Engineer: What surface does this nanobody cover on its target, a MoaD/ThiS family protein?

Analyst: It covers a largely hydrophobic patch and an adjoining stretch near the C-terminus. Nothing here is measured in a lab: both the structures and the effect of each edit come from computer prediction.

Engineer: The target sequence is MPTVYLPAPLRRLTGGASRVEVPPGTVADVLRALDERFPGMRAQLCDEDGSVRAFINVFVNGSEIRTLQGPQTPVGESDEVSIIPAMAGGSTRRSLCP

The starting nanobody is QVQLQQSGGGLVQAGGSLRLSCAASGRTDSILTTGWFRQAPGKEREFVGGIYLIWNYITYADSVRGRFTISRDDAKATVYLQMNSLKPEDTAVYYCATAIAIRGSGGSDARYIWGQGTQVTVSS

Predicted complex (target, then binder):
């Protein structure tokens, strides 16, 4: 199962867990599985139309999905998904903490 | 369209306090985050702290944690940086910046707007 790493603001929805395993699929499938398991997660990660909020970067194995296939980016059995909020700058290469 | 107007700043003695303001005008309902950054002469711009408005979650760089406080006034569309126990190394030009949802992107894309900067000088 792919592993999803969650930022601190979202861990109250998972009971404090910083990582969660979900079934493989697309990024869209992964986010849906997270919300089914932890109600309220989609509202935190996505806008009303289902798009990932602009201040949130989603990485699959270190590559941000907007440089890949977006929500349709495949996530395999051994892949790692990281959800990292960005404070400023359009580039995901900027760190929130130097 | 959103514009940012910064105010506050100036010269203060070490140990003193200042409050910076970042007032937004225009379509302020599209603002997602507001961050504070600073740049000292000859150095790269560095993150100071910021607020994720949807989560009402505030984070700080380690160098300012416990001394600086971020707050908001939604009626004025303004974010503040209260700087206490100021040190000479806090001397820099301070910038606020916002992430603004791009219209029609459903919130999946953003544009970043920067304030004009304000000088903070902390004398020993």
């Amino acid at each position: 199962m792919p592993t999803v790493y969650l930022p601190a603001p979202l861990r109250r929805l998972t009971g404090g867990a910083s990582r969660v395993e979900v079934p493989p699929g697309t990024v869209a499938d992964v986010l849906r599985a997270l919300d089914e398991r932890f109600p309220g997660m989609r509202a935190q990660l996505c806008d009303e139309d289902g798009s990932v909020r602009a201040f949130i970067n989603v990485f699959v194995n270190g590559s941000e999905i907007r440089t890949l296939q977006g929500p349709q980016t495949p996530v395999g059995e051994s892949d790692e998904v990281s959800i990292i909020p960005a404070m400023a700058g359009g580039s995901t290469r900027r760190s929130l903490c130097p | 369209q959103v514009q940012l107007q910064q105010s506050g700043g100036g010269l203060v003695q070490a140990g003193g306090s200042l409050r910076l303001s970042c007032a937004a005008s225009g379509r302020t309902d599209s603002i997602l985050t507001t961050g504070w950054f600073r740049q000292a002469p000859g150095k790269e711009r560095e993150f100071v702290g910021g607020i994720y408005l949807i989560w009402n979650y505030i984070t700080y760089a380690d160098s300012v944690r416990g001394r600086f406080t971020i707050s908001r006034d939604d009626a004025k569309a303004t974010v503040y940086l209260q700087m206490n126990s100021l040190k000479p190394e806090d001397t820099a030009v301070y910038y606020c910046a916002t992430a603004i949802a791009i219209r029609g992107s459903g919130g999946s894309d953003a544009r970043y707007i920067w304030g004009q900067g304000t000088q903070v000088t902390v004398s020993s």

Numbering runs sequentially along each chain. Round one changes binder tyrosine 52 to glutamate and tyrosine 112 to serine. Tyr52, in CDR2, lies against target Phe55, Pro85 and Met87, and Tyr112, in CDR3, against target Ala88 and Gly89. Does predicted binding rise?

Analyst: No, it falls, and no reliable pose emerges. Losing two aromatic rings probably costs packing. The starting design remains the reference, the best so far, on which each round builds.

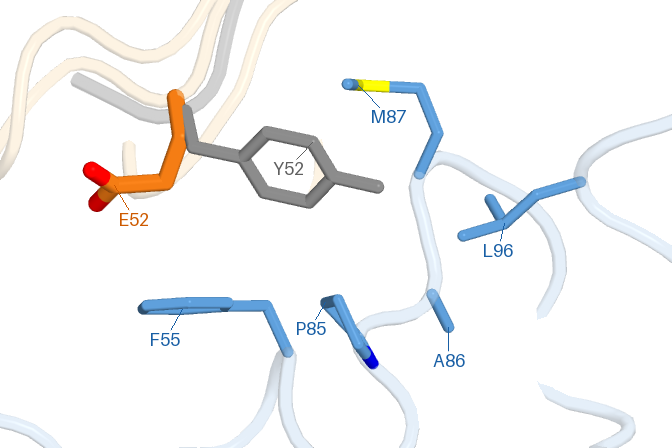
Tyrosine 52 to glutamate, overlaid on the reference pose near target Phe55, Pro85 and Met87, with the old side chain gray, the new one orange and the target blue. The close-ups each come from a single predicted structure, whose polar contacts are dashed; the text follows the consensus of the predictions, so the two can differ.

Engineer: Round two changes threonine 33 to asparagine in CDR1. Thr33 touches target Phe55 and Met87 and hydrogen-bonds to the Met87 backbone. Beneficial, detrimental or neutral?

Analyst: Beneficial in the prediction, so this becomes the reference. Asn33 still touches Met87 but bonds to the backbone of target Ala86 and Ala88. Its amide can both donate and accept hydrogen bonds, which likely suits exposed backbone. Binder Phe37 and Trp114 also gain contact with target Gly89, and binder Ala97 with Ala88.

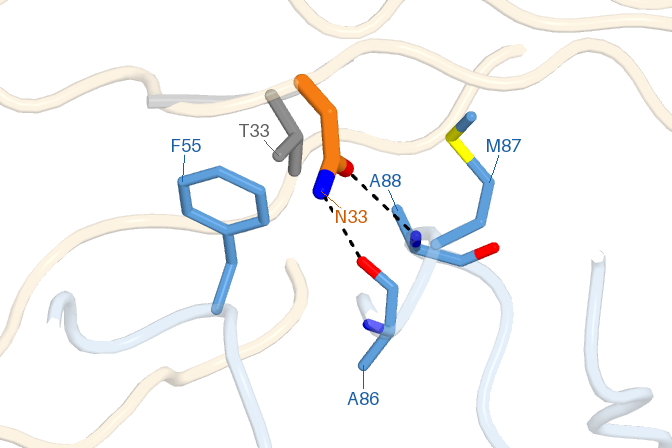
Threonine 33 to asparagine, beside target Ala86, Met87 and Ala88.

Engineer: Round three changes glycine 35 to alanine and tyrosine 52 to phenylalanine. Gly35, in CDR1, grazes target Met87 and Ala88. In this reference, Tyr52 adds a hydrogen bond to the target's Pro85 backbone. Is binding increased, decreased or unchanged?

Analyst: Sharply decreased, by prediction, with no dependable pose. Phenylalanine lacks the hydroxyl that presumably makes that bond, and alanine may crowd a tight spot. Either could be responsible.

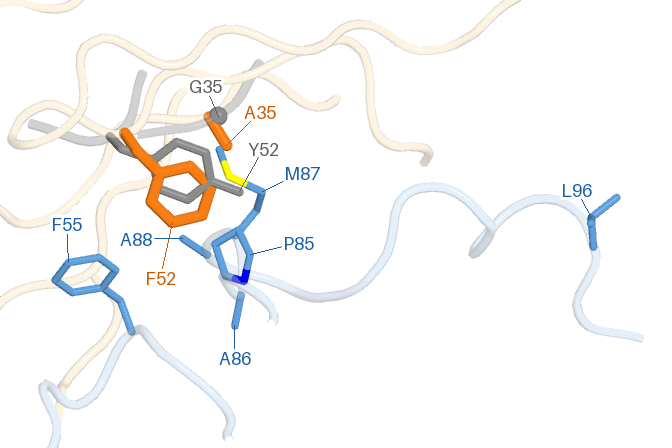
Glycine 35 to alanine and tyrosine 52 to phenylalanine, near target Pro85, Met87 and Ala88.

Engineer: Round four takes the same pair, flanking target Met87, and changes glycine 35 to arginine and tyrosine 52 to arginine. Does binding go up?

Analyst: No, predicted binding drops steeply and the pose is uncertain. Two long, charged side chains probably fit poorly against this nonpolar stretch.

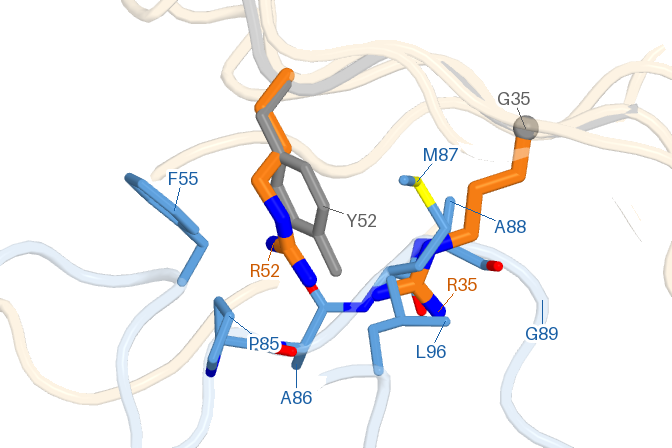
Glycine 35 to arginine and tyrosine 52 to arginine, overlaid on the reference pose near target Phe55, Met87 and Ala88.

Engineer: Round five changes isoleucine 54 to phenylalanine and tryptophan 55 to isoleucine, both in CDR2. Ile54 touches target Arg53 and Phe55. Trp55 spans target Pro9, Leu10, Phe55, Ile56 and Pro85 and hydrogen-bonds to Gln44. Which label fits?

Analyst: Strongly detrimental, as modelled, with no settled placement. Isoleucine can neither cover tryptophan's area nor hydrogen-bond through its side chain, though the new ring at 54 may hurt too.

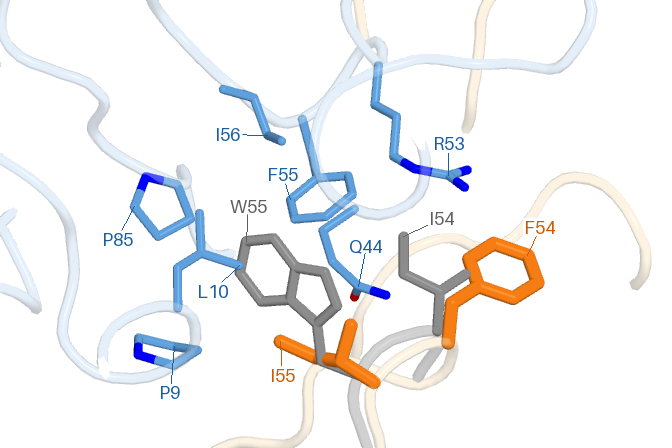
Isoleucine 54 to phenylalanine and tryptophan 55 to isoleucine, overlaid on the reference pose near target Pro9, Gln44, Arg53 and Phe55.

Engineer: Round six changes alanine 99 to leucine and tyrosine 112 to histidine in CDR3. Both old residues rest on target Ala88. How would you classify the effect?

Analyst: Predicted binding is greatly increased, and both edits join the reference. Leu99 reaches target Phe55 and Ala86 as well as Ala88. His112 keeps the Ala88 contact and bonds to the target's Gly89 backbone. Fuller packing and the extra bond could each contribute.

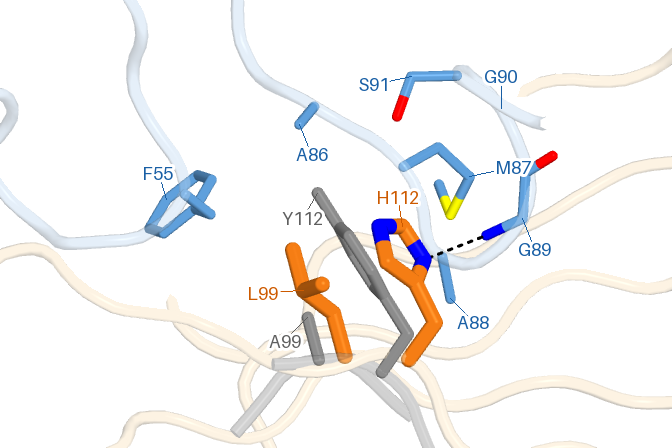
Alanine 99 to leucine and tyrosine 112 to histidine, near target Phe55, Ala86, Ala88 and Gly89.

Engineer: Round seven changes glycine 35 to alanine and tyrosine 52 to alanine. Gly35 still skims target Met87 and Ala88, and Tyr52 retains its packing and Pro85 bond. Does binding rise?

Analyst: No, it is predicted to fall heavily, without a credible pose. Removing the ring likely leaves a hollow over target Phe55, Pro85 and Met87, and the methyl at 35 may add crowding.

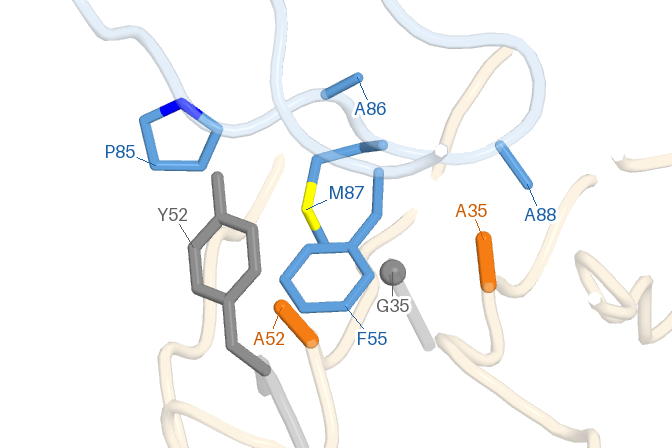
Glycine 35 to alanine and tyrosine 52 to alanine, near target Phe55, Pro85 and Met87.

Engineer: Round eight changes asparagine 33 to phenylalanine. Asn33 touches target Met87 and bonds to the Ala86 and Ala88 backbone. What label does it get?

Analyst: Severely detrimental in the prediction, with no reliable pose. This edit stands alone. Since threonine and asparagine both bond to target backbone here, the position probably needs a compact polar side chain.

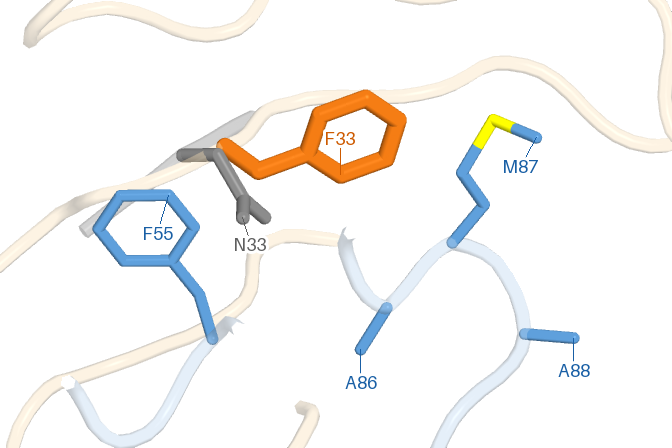
Asparagine 33 to phenylalanine, beside target Ala86, Met87 and Ala88.

Engineer: Round nine changes glycine 35 to proline and tryptophan 55 to phenylalanine. Gly35 sits close to target Met87 and Ala88, while Trp55 covers the patch around target Pro9 and bonds to Gln44. Increased, decreased or unchanged?

Analyst: Computed binding is greatly decreased, and the placement is unresolved. Proline may distort the binder's strand, while phenylalanine is smaller than tryptophan and lacks its ring NH.

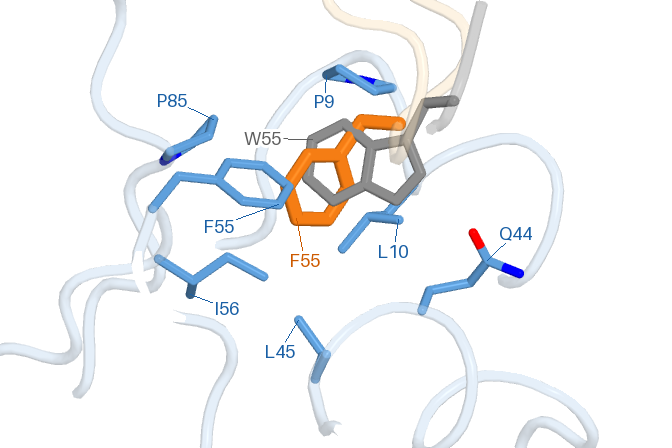
Tryptophan 55 to phenylalanine, overlaid on the reference pose near target Pro9, Leu10 and Gln44.

Engineer: Round ten changes isoleucine 54 to arginine and, in CDR3, threonine 98 to tryptophan. Ile54 meets target Arg53 and Phe55, and Thr98 just brushes target Ala88. Does binding improve?

Analyst: No, the prediction is far weaker and offers no trustworthy pose. The new arginine could repel target Arg53, or tryptophan could be too bulky at the base of CDR3.

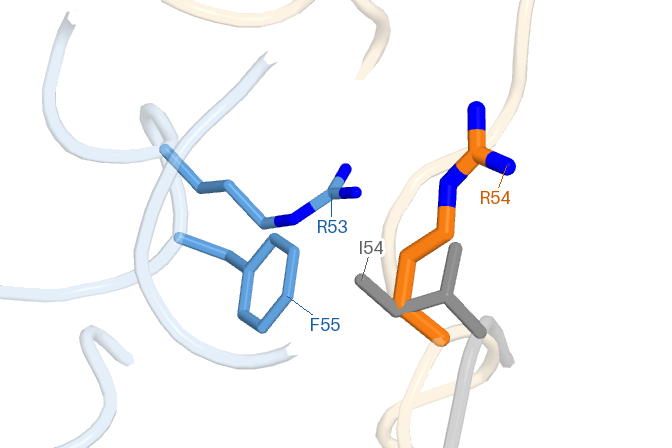
Isoleucine 54 to arginine, beside target Arg53 and Phe55.

Engineer: Round eleven changes leucine 32 to isoleucine and histidine 112 to tyrosine. Leu32, in CDR1, touches target Phe55. His112 touches target Ala88 and bonds to the Gly89 backbone. Helpful, harmful or neutral?

Analyst: Very harmful to predicted binding. Ile32 still meets Phe55, and Tyr112 lies against Ala88 and Gly89 but makes no hydrogen bond. That suggests histidine's bond matters, although isoleucine's different branching may also carry a cost.

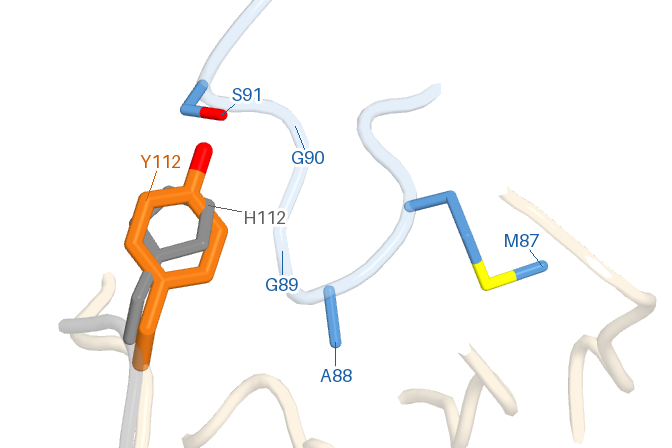
Histidine 112 to tyrosine, beside target Ala88 and Gly89.

Engineer: Round twelve changes tyrosine 57 to threonine and leucine 99 to arginine. Tyr57, in CDR2, covers target Ala8 and Pro9, and Leu99 contacts target Phe55, Ala86 and Ala88. Which way does binding go?

Analyst: It is predicted to decrease sharply, with no convincing pose. Threonine probably gives up the ring's packing against proline, and arginine brings charge into a nonpolar site.

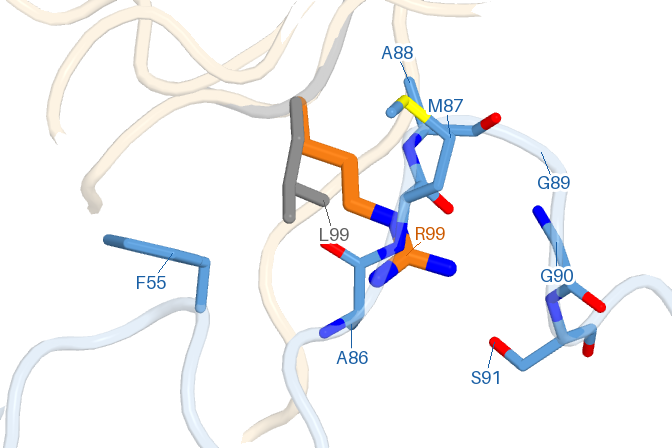
Leucine 99 to arginine, overlaid on the reference pose near target Phe55, Ala86 and Ala88.

Engineer: Round thirteen changes alanine 97 to methionine and leucine 99 to tryptophan in CDR3. Both old residues touch target Ala88, and Leu99 also reaches Phe55 and Ala86. Does binding rise?

Analyst: No, modelled binding falls a long way. The pose shifts, leaving Met97 only grazing target Met87 and Ala88, and Trp99 on Phe55 and Ala86 alone. Binder Phe47 gains contact with Met87, but Asn33 loses its Ala88 bond, and Phe37 and Trp114 lose target Gly89. The added bulk seems to push that stretch out of place.

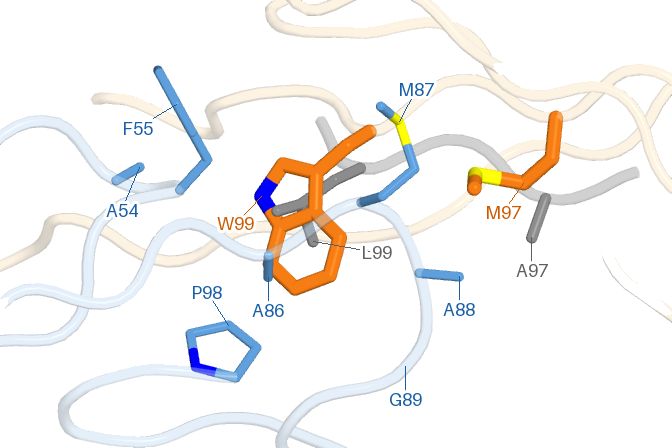
Alanine 97 to methionine and leucine 99 to tryptophan, near target Phe55, Ala86 and Ala88.

Engineer: Round fourteen changes only tyrosine 52 to glutamate. The tyrosine contacts target Phe55, Pro85 and Met87 and bonds to the Pro85 backbone. Your label?

Analyst: Strongly detrimental, by prediction, with no dependable pose, so this edit does damage by itself. A carboxylate likely cannot replace the ring's packing or donate a hydrogen bond to backbone.

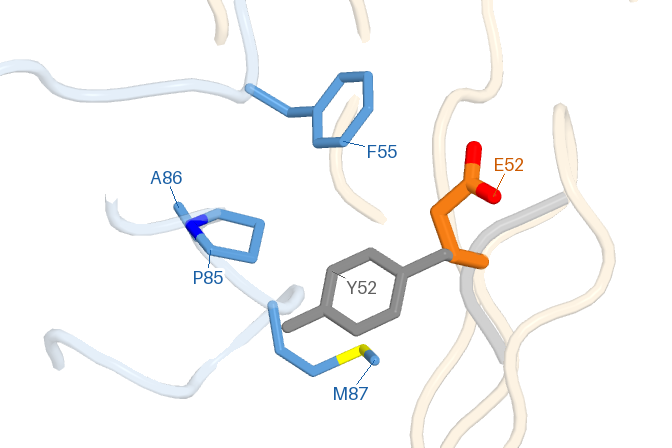
Tyrosine 52 to glutamate, overlaid on the reference pose near target Phe55, Pro85 and Met87.

Engineer: Round fifteen changes glycine 50 to valine and tryptophan 55 to tyrosine in CDR2. Gly50 lightly touches target Met87, and Trp55 spans the patch from target Pro9 to Pro85 and bonds to Gln44. How does it classify?

Analyst: Expected binding is much decreased, and no firm placement appears. Valine may crowd Met87, and tyrosine may not match tryptophan's breadth or bonding geometry.

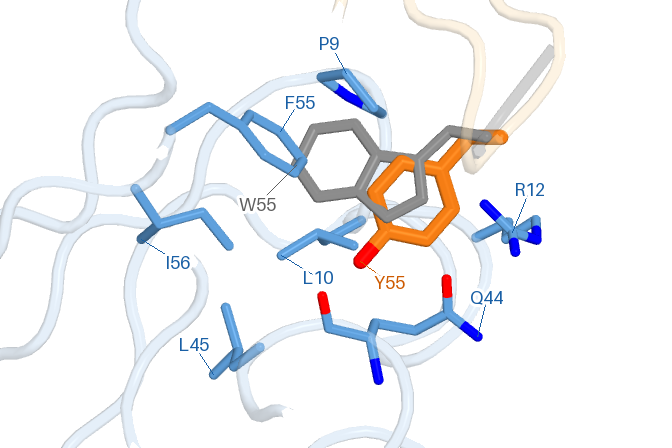
Tryptophan 55 to tyrosine, overlaid on the reference pose near target Pro9, Leu10 and Gln44.

Engineer: Round sixteen changes isoleucine 54 to leucine and alanine 101 to arginine. Ile54 rests on target Arg53 and Phe55, while Ala101, in CDR3, has no steady contact. Does binding rise?

Analyst: Yes, it is predicted to rise, and both edits enter the reference. Leu54 keeps those contacts and adds target Gln44, while Arg101 only brushes target Ala54. Leucine's shape may fit better, but the two contributions cannot be separated.

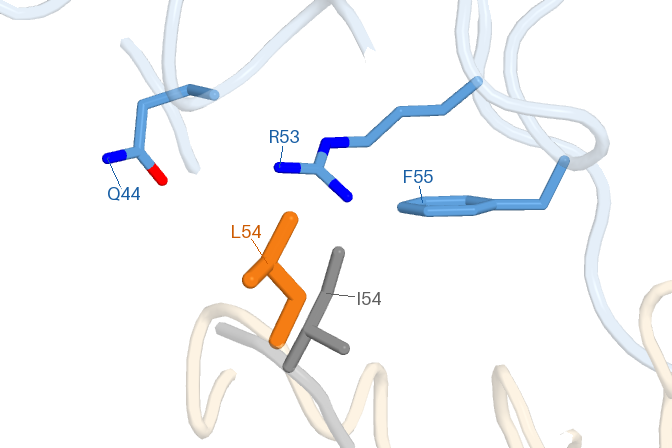
Isoleucine 54 to leucine, beside target Gln44, Arg53 and Phe55.

Engineer: Round seventeen changes tyrosine 52 to asparagine. Tyr52 still lies on target Phe55, Pro85 and Met87, bonded to the Pro85 backbone. Beneficial, detrimental or neutral?

Analyst: Heavily detrimental in the prediction, with no reliable pose. Asparagine can hydrogen-bond, but it is probably too short to replace tyrosine's reach and packing.

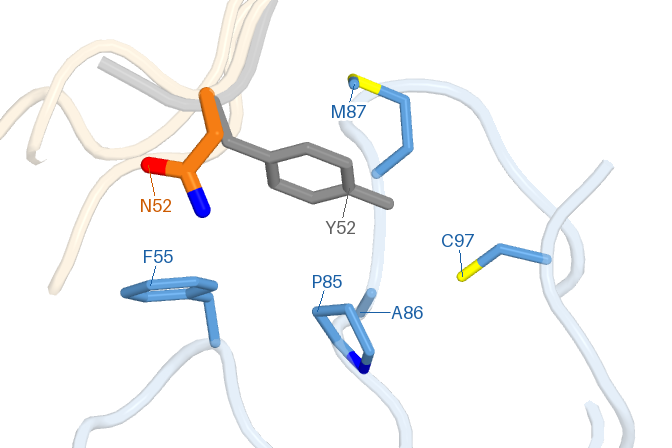
Tyrosine 52 to asparagine, overlaid on the reference pose near target Phe55, Pro85 and Met87.

Engineer: Which design comes out best overall?

Analyst: The one from round sixteen, carrying Asn33, Leu54, Leu99, Arg101 and His112. It is predicted to bind far better than the start, with a confidently modelled interface.

Its sequence is QVQLQQSGGGLVQAGGSLRLSCAASGRTDSILNTGWFRQAPGKEREFVGGIYLLWNYITYADSVRGRFTISRDDAKATVYLQMNSLKPEDTAVYYCATLIRIRGSGGSDARHIWGQGTQVTVSS

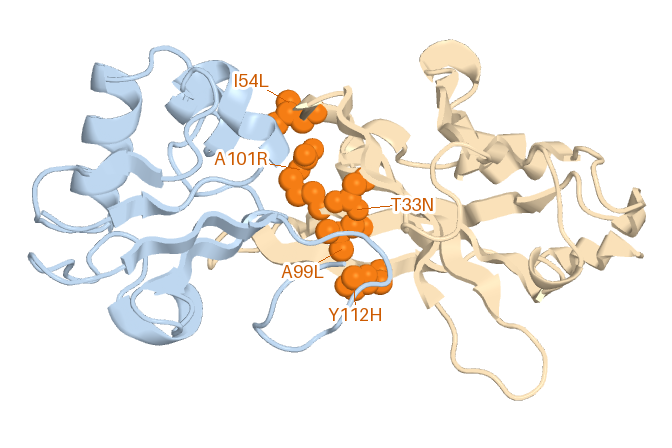
The final complex, with the target pale blue, the binder pale orange and side chains that differ from the start as orange spheres.

Engineer: What does this target want from a binder?

Analyst: The predictions favor hydrophobic cover around target Phe55 and Pro85. Binder Tyr52 and Trp55 supply broad rings with hydrogen bonds, Tyr57 covers target Pro9, and leucines at 32, 54 and 99 surround Phe55. Along target Ala86 to Gly89, they favor compact polar partners for the backbone, Asn33 and His112, with framework Phe37 and Trp114 packing alongside.

They disfavor glutamate or asparagine at binder position 52 and phenylalanine at 33, each tested alone. Paired edits give less certain warnings against replacing Trp55, adding bulk at 35, 50, 97 or 98, and putting arginine at 54 or arginine or tryptophan at 99.